# Fitting a minibinder to a plasmid pRiA4b Orf3-like protein

A surface that mixes oily and acidic side chains poses a chemical problem: a binder must cover the nonpolar groups without stripping water from charges it cannot pair. This site, made mostly of loops, sets methionine, phenylalanine and leucine among aspartates and glutamates. It belongs to a plasmid pRiA4b Orf3-like domain-containing protein from unclassified Flavobacteriaceae. All structures and binding effects described here are computed, and none is measured.

Target sequence: MIYRFRIVLDAEEDIFRDLELENRSTFEDLHNTIIQSFGLSGHEMATFYVTDDEWNQGEAIALTDMFDEPSRLMDQTTLNDIFTEEQKTALYIYDFLNMWTFFVTCVEEAESVSGVSYPHLVFSHGNVPDEAPPKQYEQADGKSSDLDHESWEDNGYPDDEWY

Starting 75-residue binder: SARAARHAARREKYRPALERMHVLLNEYYRRHGRADNEVTYEEFLDAFDEFVDAKGGLVSPRIMLDFAQFMRARP

Modelled complex:
Amino acid sequence: MIYRFRIVLDAEEDIFRDLELENRSTFEDLHNTIIQSFGLSGHEMATFYVTDDEWNQGEAIALTDMFDEPSRLMDQTTLNDIFTEEQKTALYIYDFLNMWTFFVTCVEEAESVSGVSYPHLVFSHGNVPDEAPPKQYEQADGKSSDLDHESWEDNGYPDDEWY
Amino acid sequence: SARAARHAARREKYRPALERMHVLLNEYYRRHGRADNEVTYEEFLDAFDEFVDAKGGLVSPRIMLDFAQFMRARP
């Protein structure tokens, strides 16, 4: 069995790739396929977040095991461990500074096609920009916007404190 | 002190990530005409430790992303 994914870059313009992977592929396989289909270097840190239907970030699936809080690892988590009839969406964030953000939707489950190699790029739309686009999806923005405004007006950024 | 020891241990544990994020942050500032905002690595580490401590002292992927956004937004 394979999963068909639509991977949409968070950008003002419509930029997406449709990918097919075997359902027992790992999240590391999906990460590498996203990187290749969008022409990114693949040398930066990355994470997936399992999300609800409103794209609220849930459990992280990290590329490396280096965090204090436990998380799943991409190379140890298969796609069918996460994507079910009730769980179709995730966020993928590449580069923790520039935050290339991608909306990941598992849109279909199907039988593999004889003679087709997986992973497989099915469709490509839009040109990928040279720099990470400004965030259009602002799930954390309500929180960040509040903090940014308060920081500017109340305290500034004193040498001895950041919050 | 216990605080200094905690910070030293955290900096060592996350060193590859912190070194890379520091480089990327100063590149971000230069790319956006904000070269006067560039920070030394030590200034970056001081900010990281204060940010993490204010958020409860544990490092997660979410905390790293929040810190990156916080640093980018500074004047």
């Amino acid at each position: 069995m394979i999963y068909r994914f639509r991977i949409v870059l968070d950008a003002e313009e419509d930029i997406f790739r449709d990918l097919e992977l075997e359902n027992r592929s790992t999240f590391e396989d999906l990460h590498n396929t996203i990187i290749q289909s969008f022409g990114l270097s693949g040398h930066e840190m990355a994470t997936f977040y399992v999300t609800d239907d409103e794209w609220n970030q849930g459990e992280a699936i990290a590329l490396t095991d280096m965090f204090d809080e436990p998380s799943r690892l991409m190379d140890q988590t298969t796609l069918n461990d996460i994507f079910t009839e009730e769980q179709k969406t995730a966020l993928y964030i590449y580069d923790f500074l520039n935050m290339w953000t991608f909306f990941v939707t598992c849109v279909e489950e199907a039988e593999s096609v004889s003679g087709v190699s997986y992973p497989h790029l099915v469709f490509s739309h839009g040109n990928v920009p040279d720099e990470a686009p400004p965030k259009q999806y602002e799930q954390a923005d309500g929180k960040s916007s509040d903090l940014d405004h308060e920081s500017w007006e109340d305290n500034g950024y004193p040498d001895d404190e950041w919050y | 002190s216990a605080r200094a020891a905690r910070h030293a241990a955290r900096r060592e544990k996350y060193r590859p990530a912190l070194e890379r994020m520091h480089v990327l942050l100063n590149e971000y500032y230069r790319r956006h005409g904000r070269a006067d905002n560039e920070v030394t690595y030590e200034e970056f580490l001081d900010a990281f430790d204060e940010f993490v401590d204010a958020k409860g002292g544990l490092v997660s992927p979410r905390i790293m992303l929040d810190f990156a956004q916080f640093m980018r937004a500074r004047p």

Substitutions are always in the binder. Each variant is made from the reference, the best design so far, and compared with it.

## L to F at position 24 and S to R at position 60

In the binder, L24 of helix 1 touches target L97, and loop residue S60 touches target E69. Predicted affinity decreases with these substitutions. The model cannot place the variant reliably, so either larger side chain could be responsible.

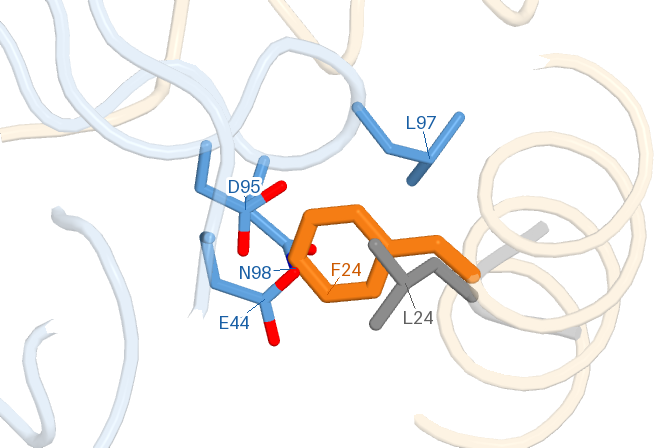
L to F at position 24, overlaid on the reference pose near target E44, D95 and L97, with the old side chain gray, the new one orange and target residues blue. Here and below, any dashes link polar atoms that lie close in one sampled model; the description keeps to bonds found in a majority of the models.

## L to M at position 24 and V to I at position 59

Binder L24 meets target L97, while loop residue V59 hydrogen-bonds through its backbone to target D68. This variant is a poorer predicted binder. Both substitutions are conservative, and its uncertain placement leaves the loss unexplained.

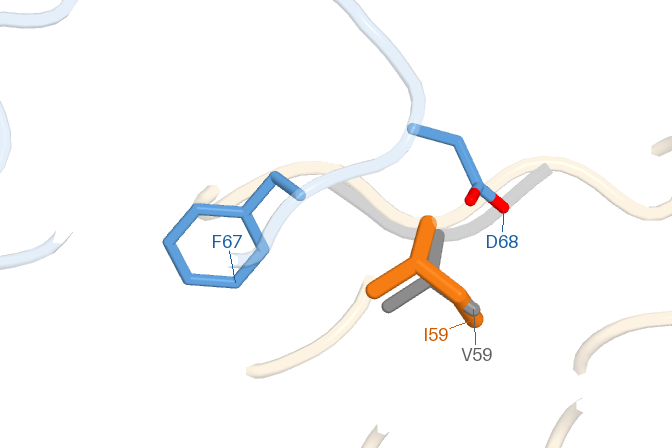
V to I at position 59, overlaid on the reference pose beside target F67 and D68.

## A to M at position 54 and Q to W at position 69

Binder A54, in helix 2, has no lasting target contact; Q69, in helix 3, lies against target M99. The pair is predicted to diminish binding. No dependable complex emerges, and tryptophan's bulk is only one possible cause.

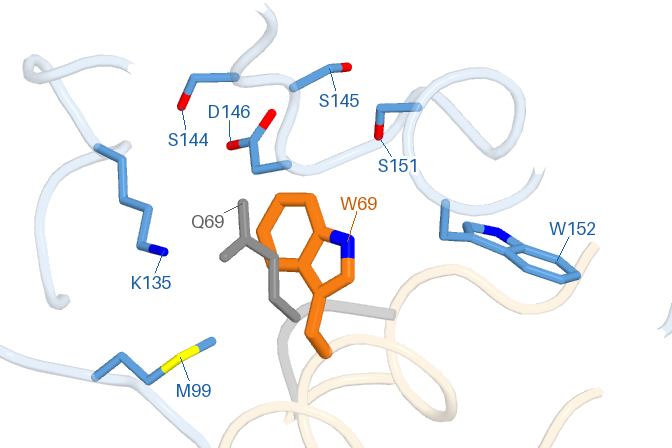
Q to W at position 69, with target residues including M99, K135 and W152.

## R to F at position 62 and F to Y at position 70

In binder helix 3, the backbone of R62 hydrogen-bonds to target Y49, and F70 touches target Y157. Predicted affinity is far lower, with no trustworthy pose. Removing a positive charge may hurt against this acidic target, but its effect is not isolated.

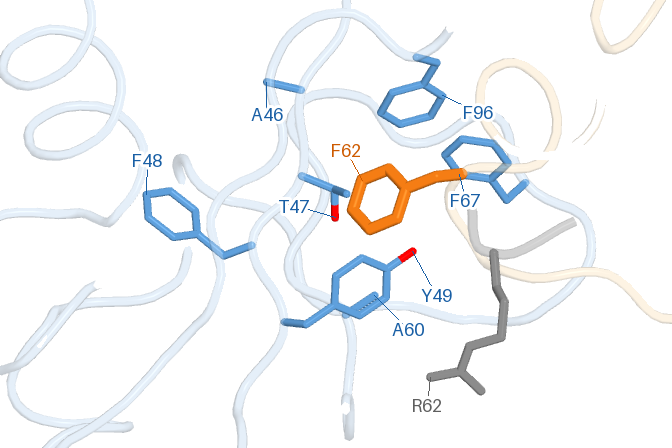
R to F at position 62, overlaid on the reference pose near target T47, Y49 and F67.

## P to D at position 61

Binder P61, in helix 3, rests against target F67 and F96. Predicted binding is reduced. In a shifted pose, the aspartate hydrogen-bonds to target T47 and keeps F67 but loses F96, and binder R62 loses its bond to target Y49. A short, charged side chain probably covers these aromatic rings poorly.

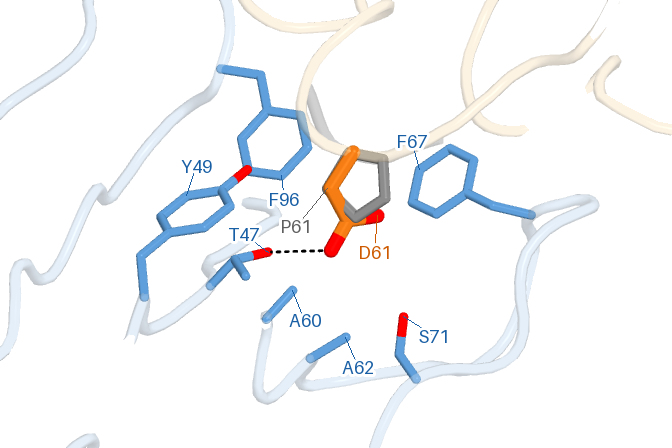
P to D at position 61, among target T47, F67 and F96.

## S to V at position 60 and F to I at position 70

Binder S60 contacts target E69, and binder F70 contacts target Y157. Predicted affinity decreases sharply. With the complex poorly defined, neither branched replacement can be singled out.

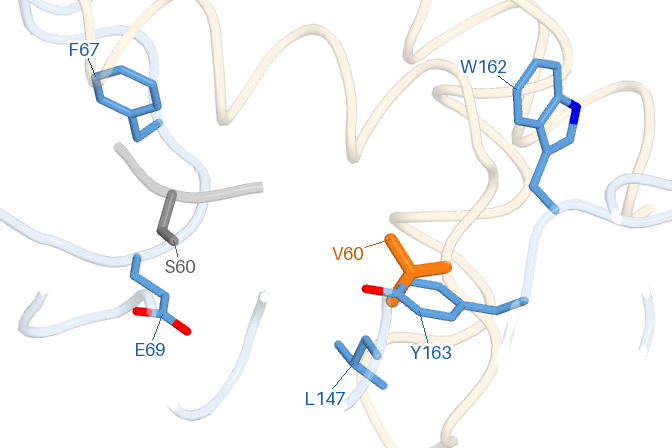
S to V at position 60, overlaid on the reference pose near target F67 and E69.

## L to K at position 58 and Q to K at position 69

The binder's loop residue L58 lies against target D68, and its Q69 against target M99. Predicted binding is essentially unchanged, so the reference stays. The pose shifts, with binder K58 only grazing target D68 and E69 and binder K69 finding no steady partner. Neither new charge forms a salt bridge.

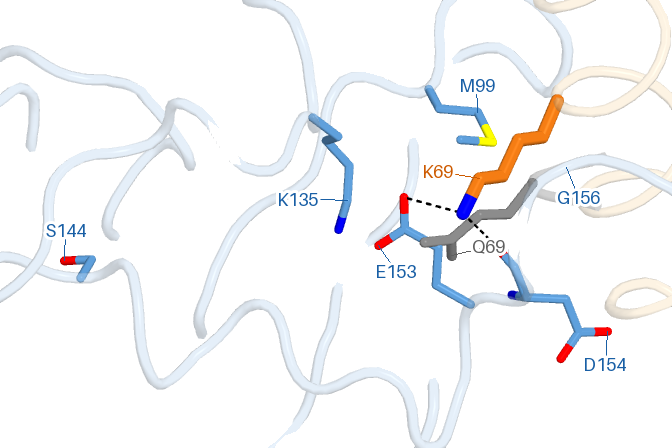
Q to K at position 69, with target residues including M99, E153 and D154.

## L to M at position 65 and D to E at position 66

In binder helix 3, L65 sits among target Y49, I93, F96 and M99, while D66 makes no consistent contact. The pair is predicted to boost binding, and both substitutions enter the reference.

Binder M65 keeps leucine's partners, E66 remains uninvolved, and a shift in pose lets binder Q69 hydrogen-bond to the backbone of target L97. Flexible methionine may fit this pocket better, though the two substitutions are not tested separately.

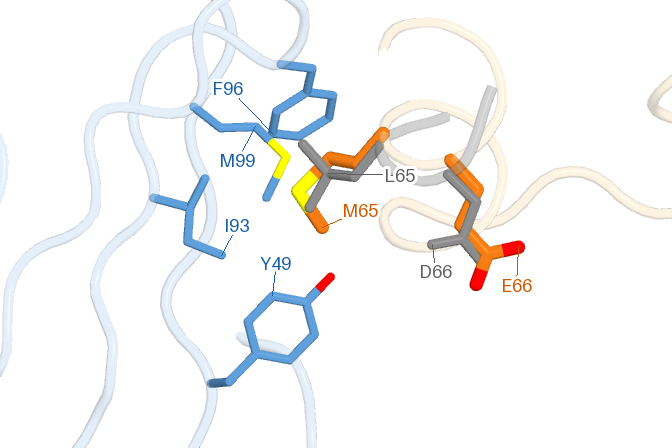
L to M at position 65 and D to E at position 66, with target Y49, I93, F96 and M99.

## L to K at position 24 and M to I at position 65

Binder L24 touches target L97, and binder M65 occupies the hydrophobic pocket. Predicted affinity stays about level, and neither substitution is kept. The lysine forms salt bridges with target E44 and D95, and the isoleucine retains the pocket contacts. However, the pose moves: binder P61 loses target F96, and binder H32 loses its hydrogen bond to target E131. Gains and losses may cancel.

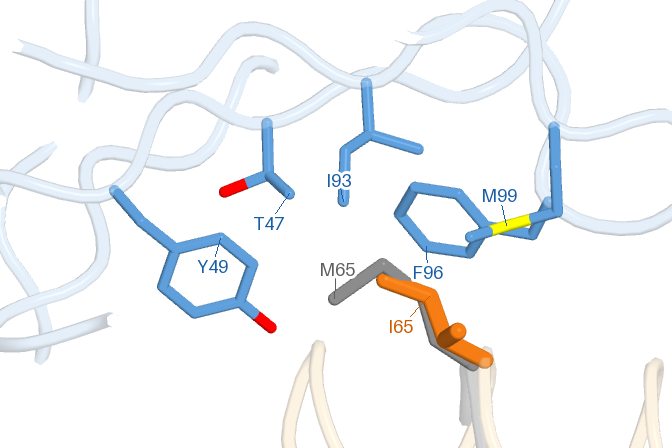
M to I at position 65, beside target Y49, I93, F96 and M99.

## Q to F at position 69

Binder Q69 touches target M99 and hydrogen-bonds to the backbone of target L97. The variant is a much poorer predicted binder and cannot be positioned with confidence. Phenylalanine cannot make that bond, but the earlier lysine was tolerated without a steady contact, so aromatic bulk may matter more.

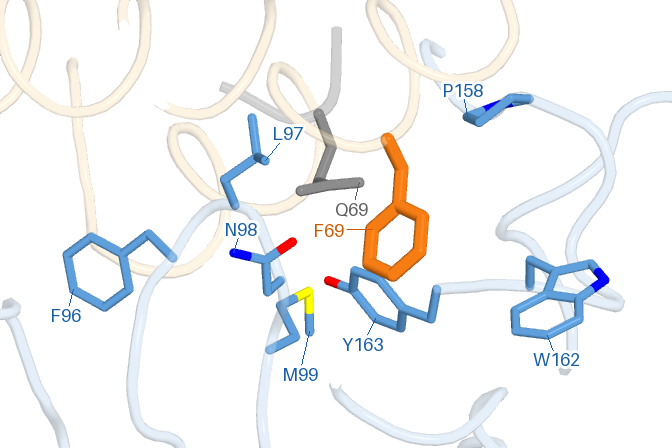
Q to F at position 69, near target F96, L97 and M99.

## R to H at position 31

Binder R31, in helix 1, forms a salt bridge with target E131. This substitution is predicted to diminish binding greatly. No reliable pose is found; histidine, shorter and mostly neutral, probably cannot sustain the ion pair.

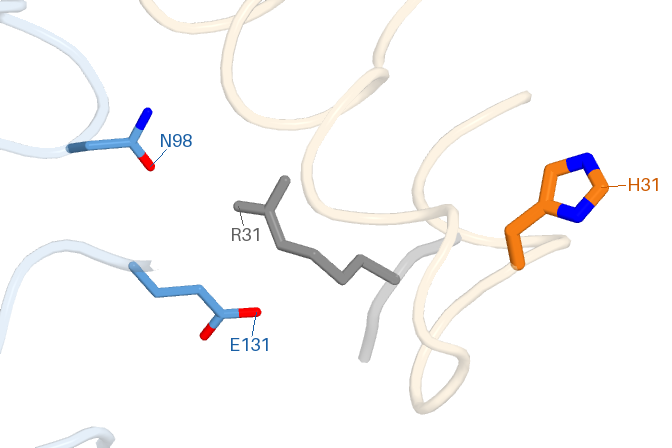
R to H at position 31, overlaid on the reference pose near target N98 and E131.

## A to D at position 68 and R to K at position 72

A68 and R72 of binder helix 3 both touch target L97. Predicted affinity falls steeply, and the binding arrangement becomes uncertain. A carboxylate against leucine is a plausible cause, although the lysine may contribute.

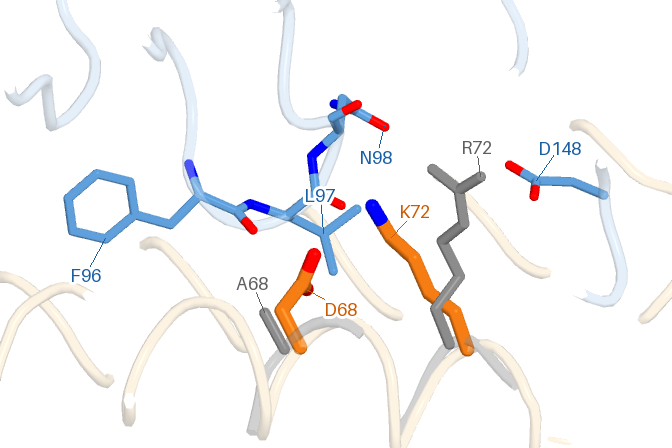
A to D at position 68 and R to K at position 72, overlaid on the reference pose near target F96 and L97.

## P to R at position 61

Binder P61 lies against target F67 and F96. Predicted binding is about the same, and proline stays. Unlike aspartate, arginine keeps both rings, probably through its long aliphatic stem, and adds a salt bridge to target E69 and a hydrogen bond to target S71. The shifted pose may offset this, since binder M65 loses target Y49 and binder Y14 loses its bond to the backbone of target D68.

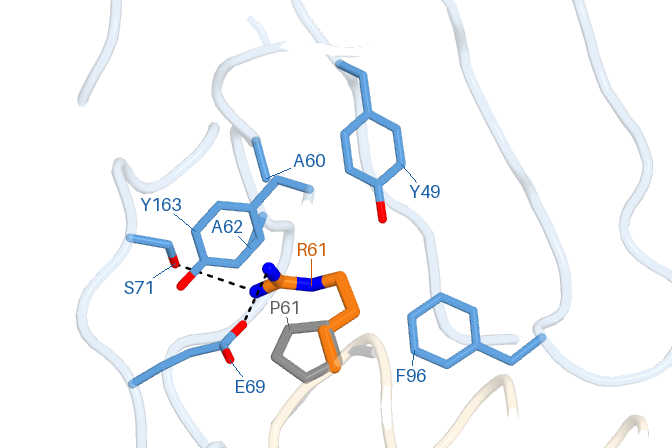
P to R at position 61, with the old binder overlaid on the new pose near target E69, S71 and F96.

## L to K at position 24

Binder L24 contacts target L97, and here it alone is replaced. Predicted affinity increases, making this variant the reference. Lysine still touches L97 while forming salt bridges with target E44 and D95, and binder M21 gains contact with target F96. A carbon chain with a charged tip seems to suit this border between oily and acidic surface. The result also suggests that isoleucine at binder position 65 masked the benefit earlier.

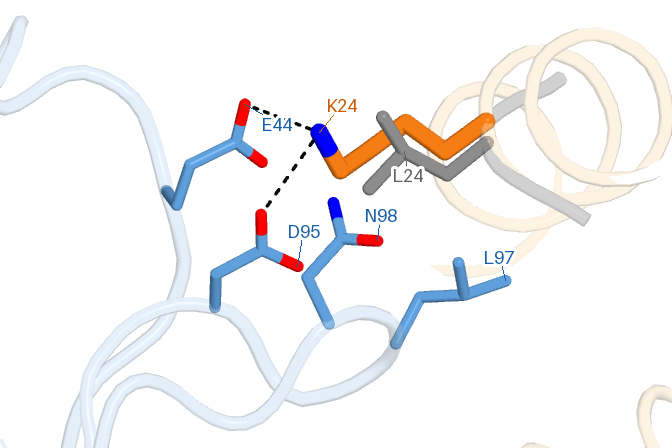
L to K at position 24, among target E44, D95 and L97.

## L to N at position 58 and R to W at position 72

Binder L58 touches target D68, while binder R72 lies against target L97 and hydrogen-bonds to its backbone. Predicted binding is greatly reduced. Losing arginine's charge and hydrogen bond could matter, but without a credible pose the cause remains open.

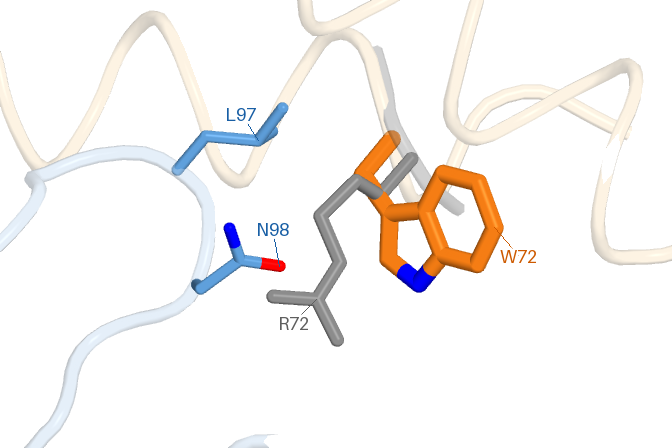
R to W at position 72, beside target L97 and N98.

## K to E at position 13 and K to E at position 24

In binder helix 1, K13 pairs with target D68, and K24 with target E44 and D95. Predicted affinity is much lower after the double reversal. The model finds no convincing complex, probably because attraction becomes repulsion, though each position's share is unknown.

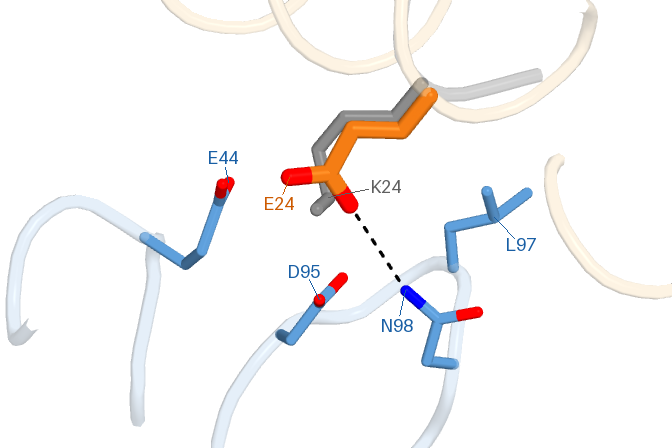
K to E at position 24, near target E44, D95 and L97.

## H to V at position 32 and A to I at position 68

Binder H32, in helix 1, hydrogen-bonds to target E131, and binder A68 touches target L97. The combination is predicted to diminish binding. Valine finds no steady partner; isoleucine keeps L97, but in the shifted pose binder L25 loses L97 and binder R31 loses close packing with E131. The missing hydrogen bond or the added bulk may loosen helix 1.

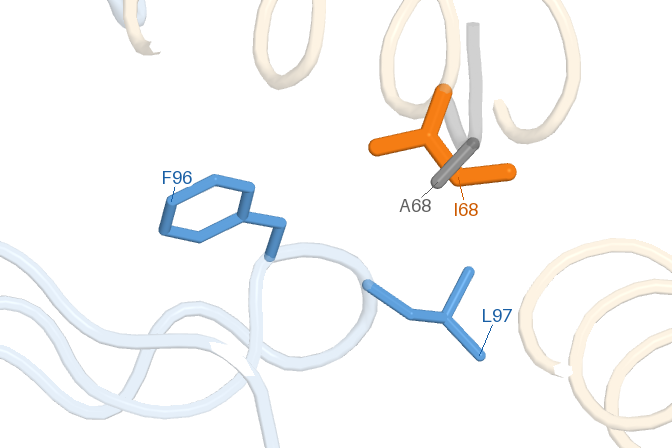
A to I at position 68, beside target F96 and L97.

## A to I at position 17 and L to K at position 58

Binder A17, in helix 1, touches target M45, and binder L58 touches target D68. Predicted binding is improved, and both substitutions are kept.

Binder I17 reaches target M45, M66 and F67, while binder K58 stays against D68. Binder K13 gains a hydrogen bond to the backbone of target M66, although binder Y14 loses its bonds to D68. Fuller coverage of the oily patch is a likely explanation, but isoleucine is never tested alone.

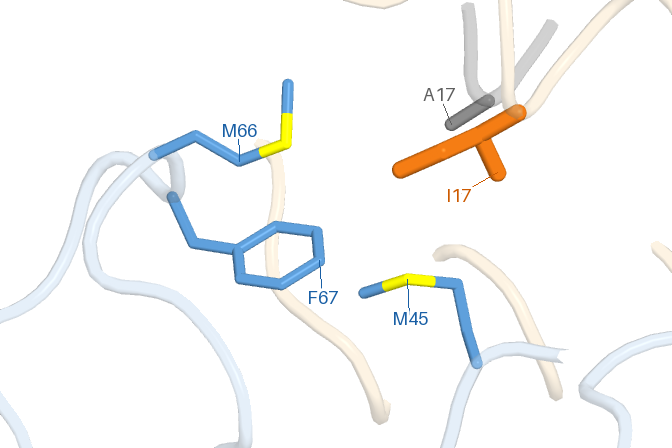
A to I at position 17, against target M45, M66 and F67.

## The resulting design

This last variant is the best overall, carrying I17, K24, K58, M65 and E66. Its predicted affinity is far higher than that of the starting design, and its interface is modelled with confidence.

Final sequence: SARAARHAARREKYRPILERMHVKLNEYYRRHGRADNEVTYEEFLDAFDEFVDAKGGKVSPRIMMEFAQFMRARP

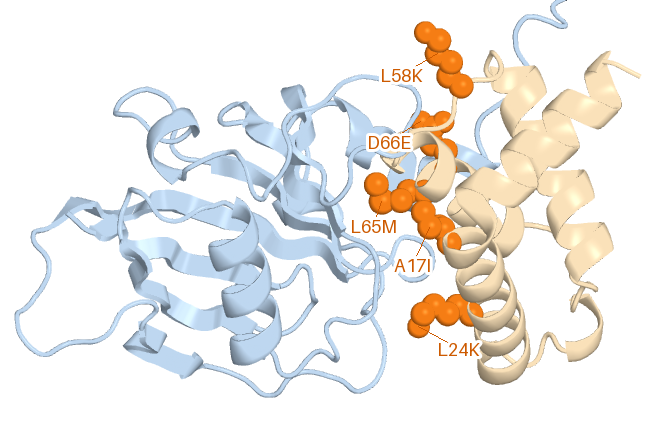
The final complex, with the target pale blue, the binder pale orange and the substituted side chains as orange spheres.

## What this target wants from a binder

The predictions favor nonpolar coverage bordered by positive charge. Binder Y14 and I17 cover the patch around target M66 and F67, binder P61 and M64 meet target F67 and F96, and binder M65 sits among target Y49, I93, F96 and M99. Binder L25 and the small A68 flank target L97.

Among the polar contacts, lysine at binder position 24 has the clearest support, pairing with target E44 and D95. Binder K13 and R20 pair with target D68 and E44 respectively, binder R31 and H32 meet target E131, and the backbone of binder V59 bonds to target D68.

The predictions disfavor aspartate at binder position 61, histidine at 31 and phenylalanine at 69. On evidence from paired substitutions only, they also argue against acids at 13, 24 and 68 and against replacing F70 or R72. New salt bridges appear most useful when the surrounding nonpolar contacts survive.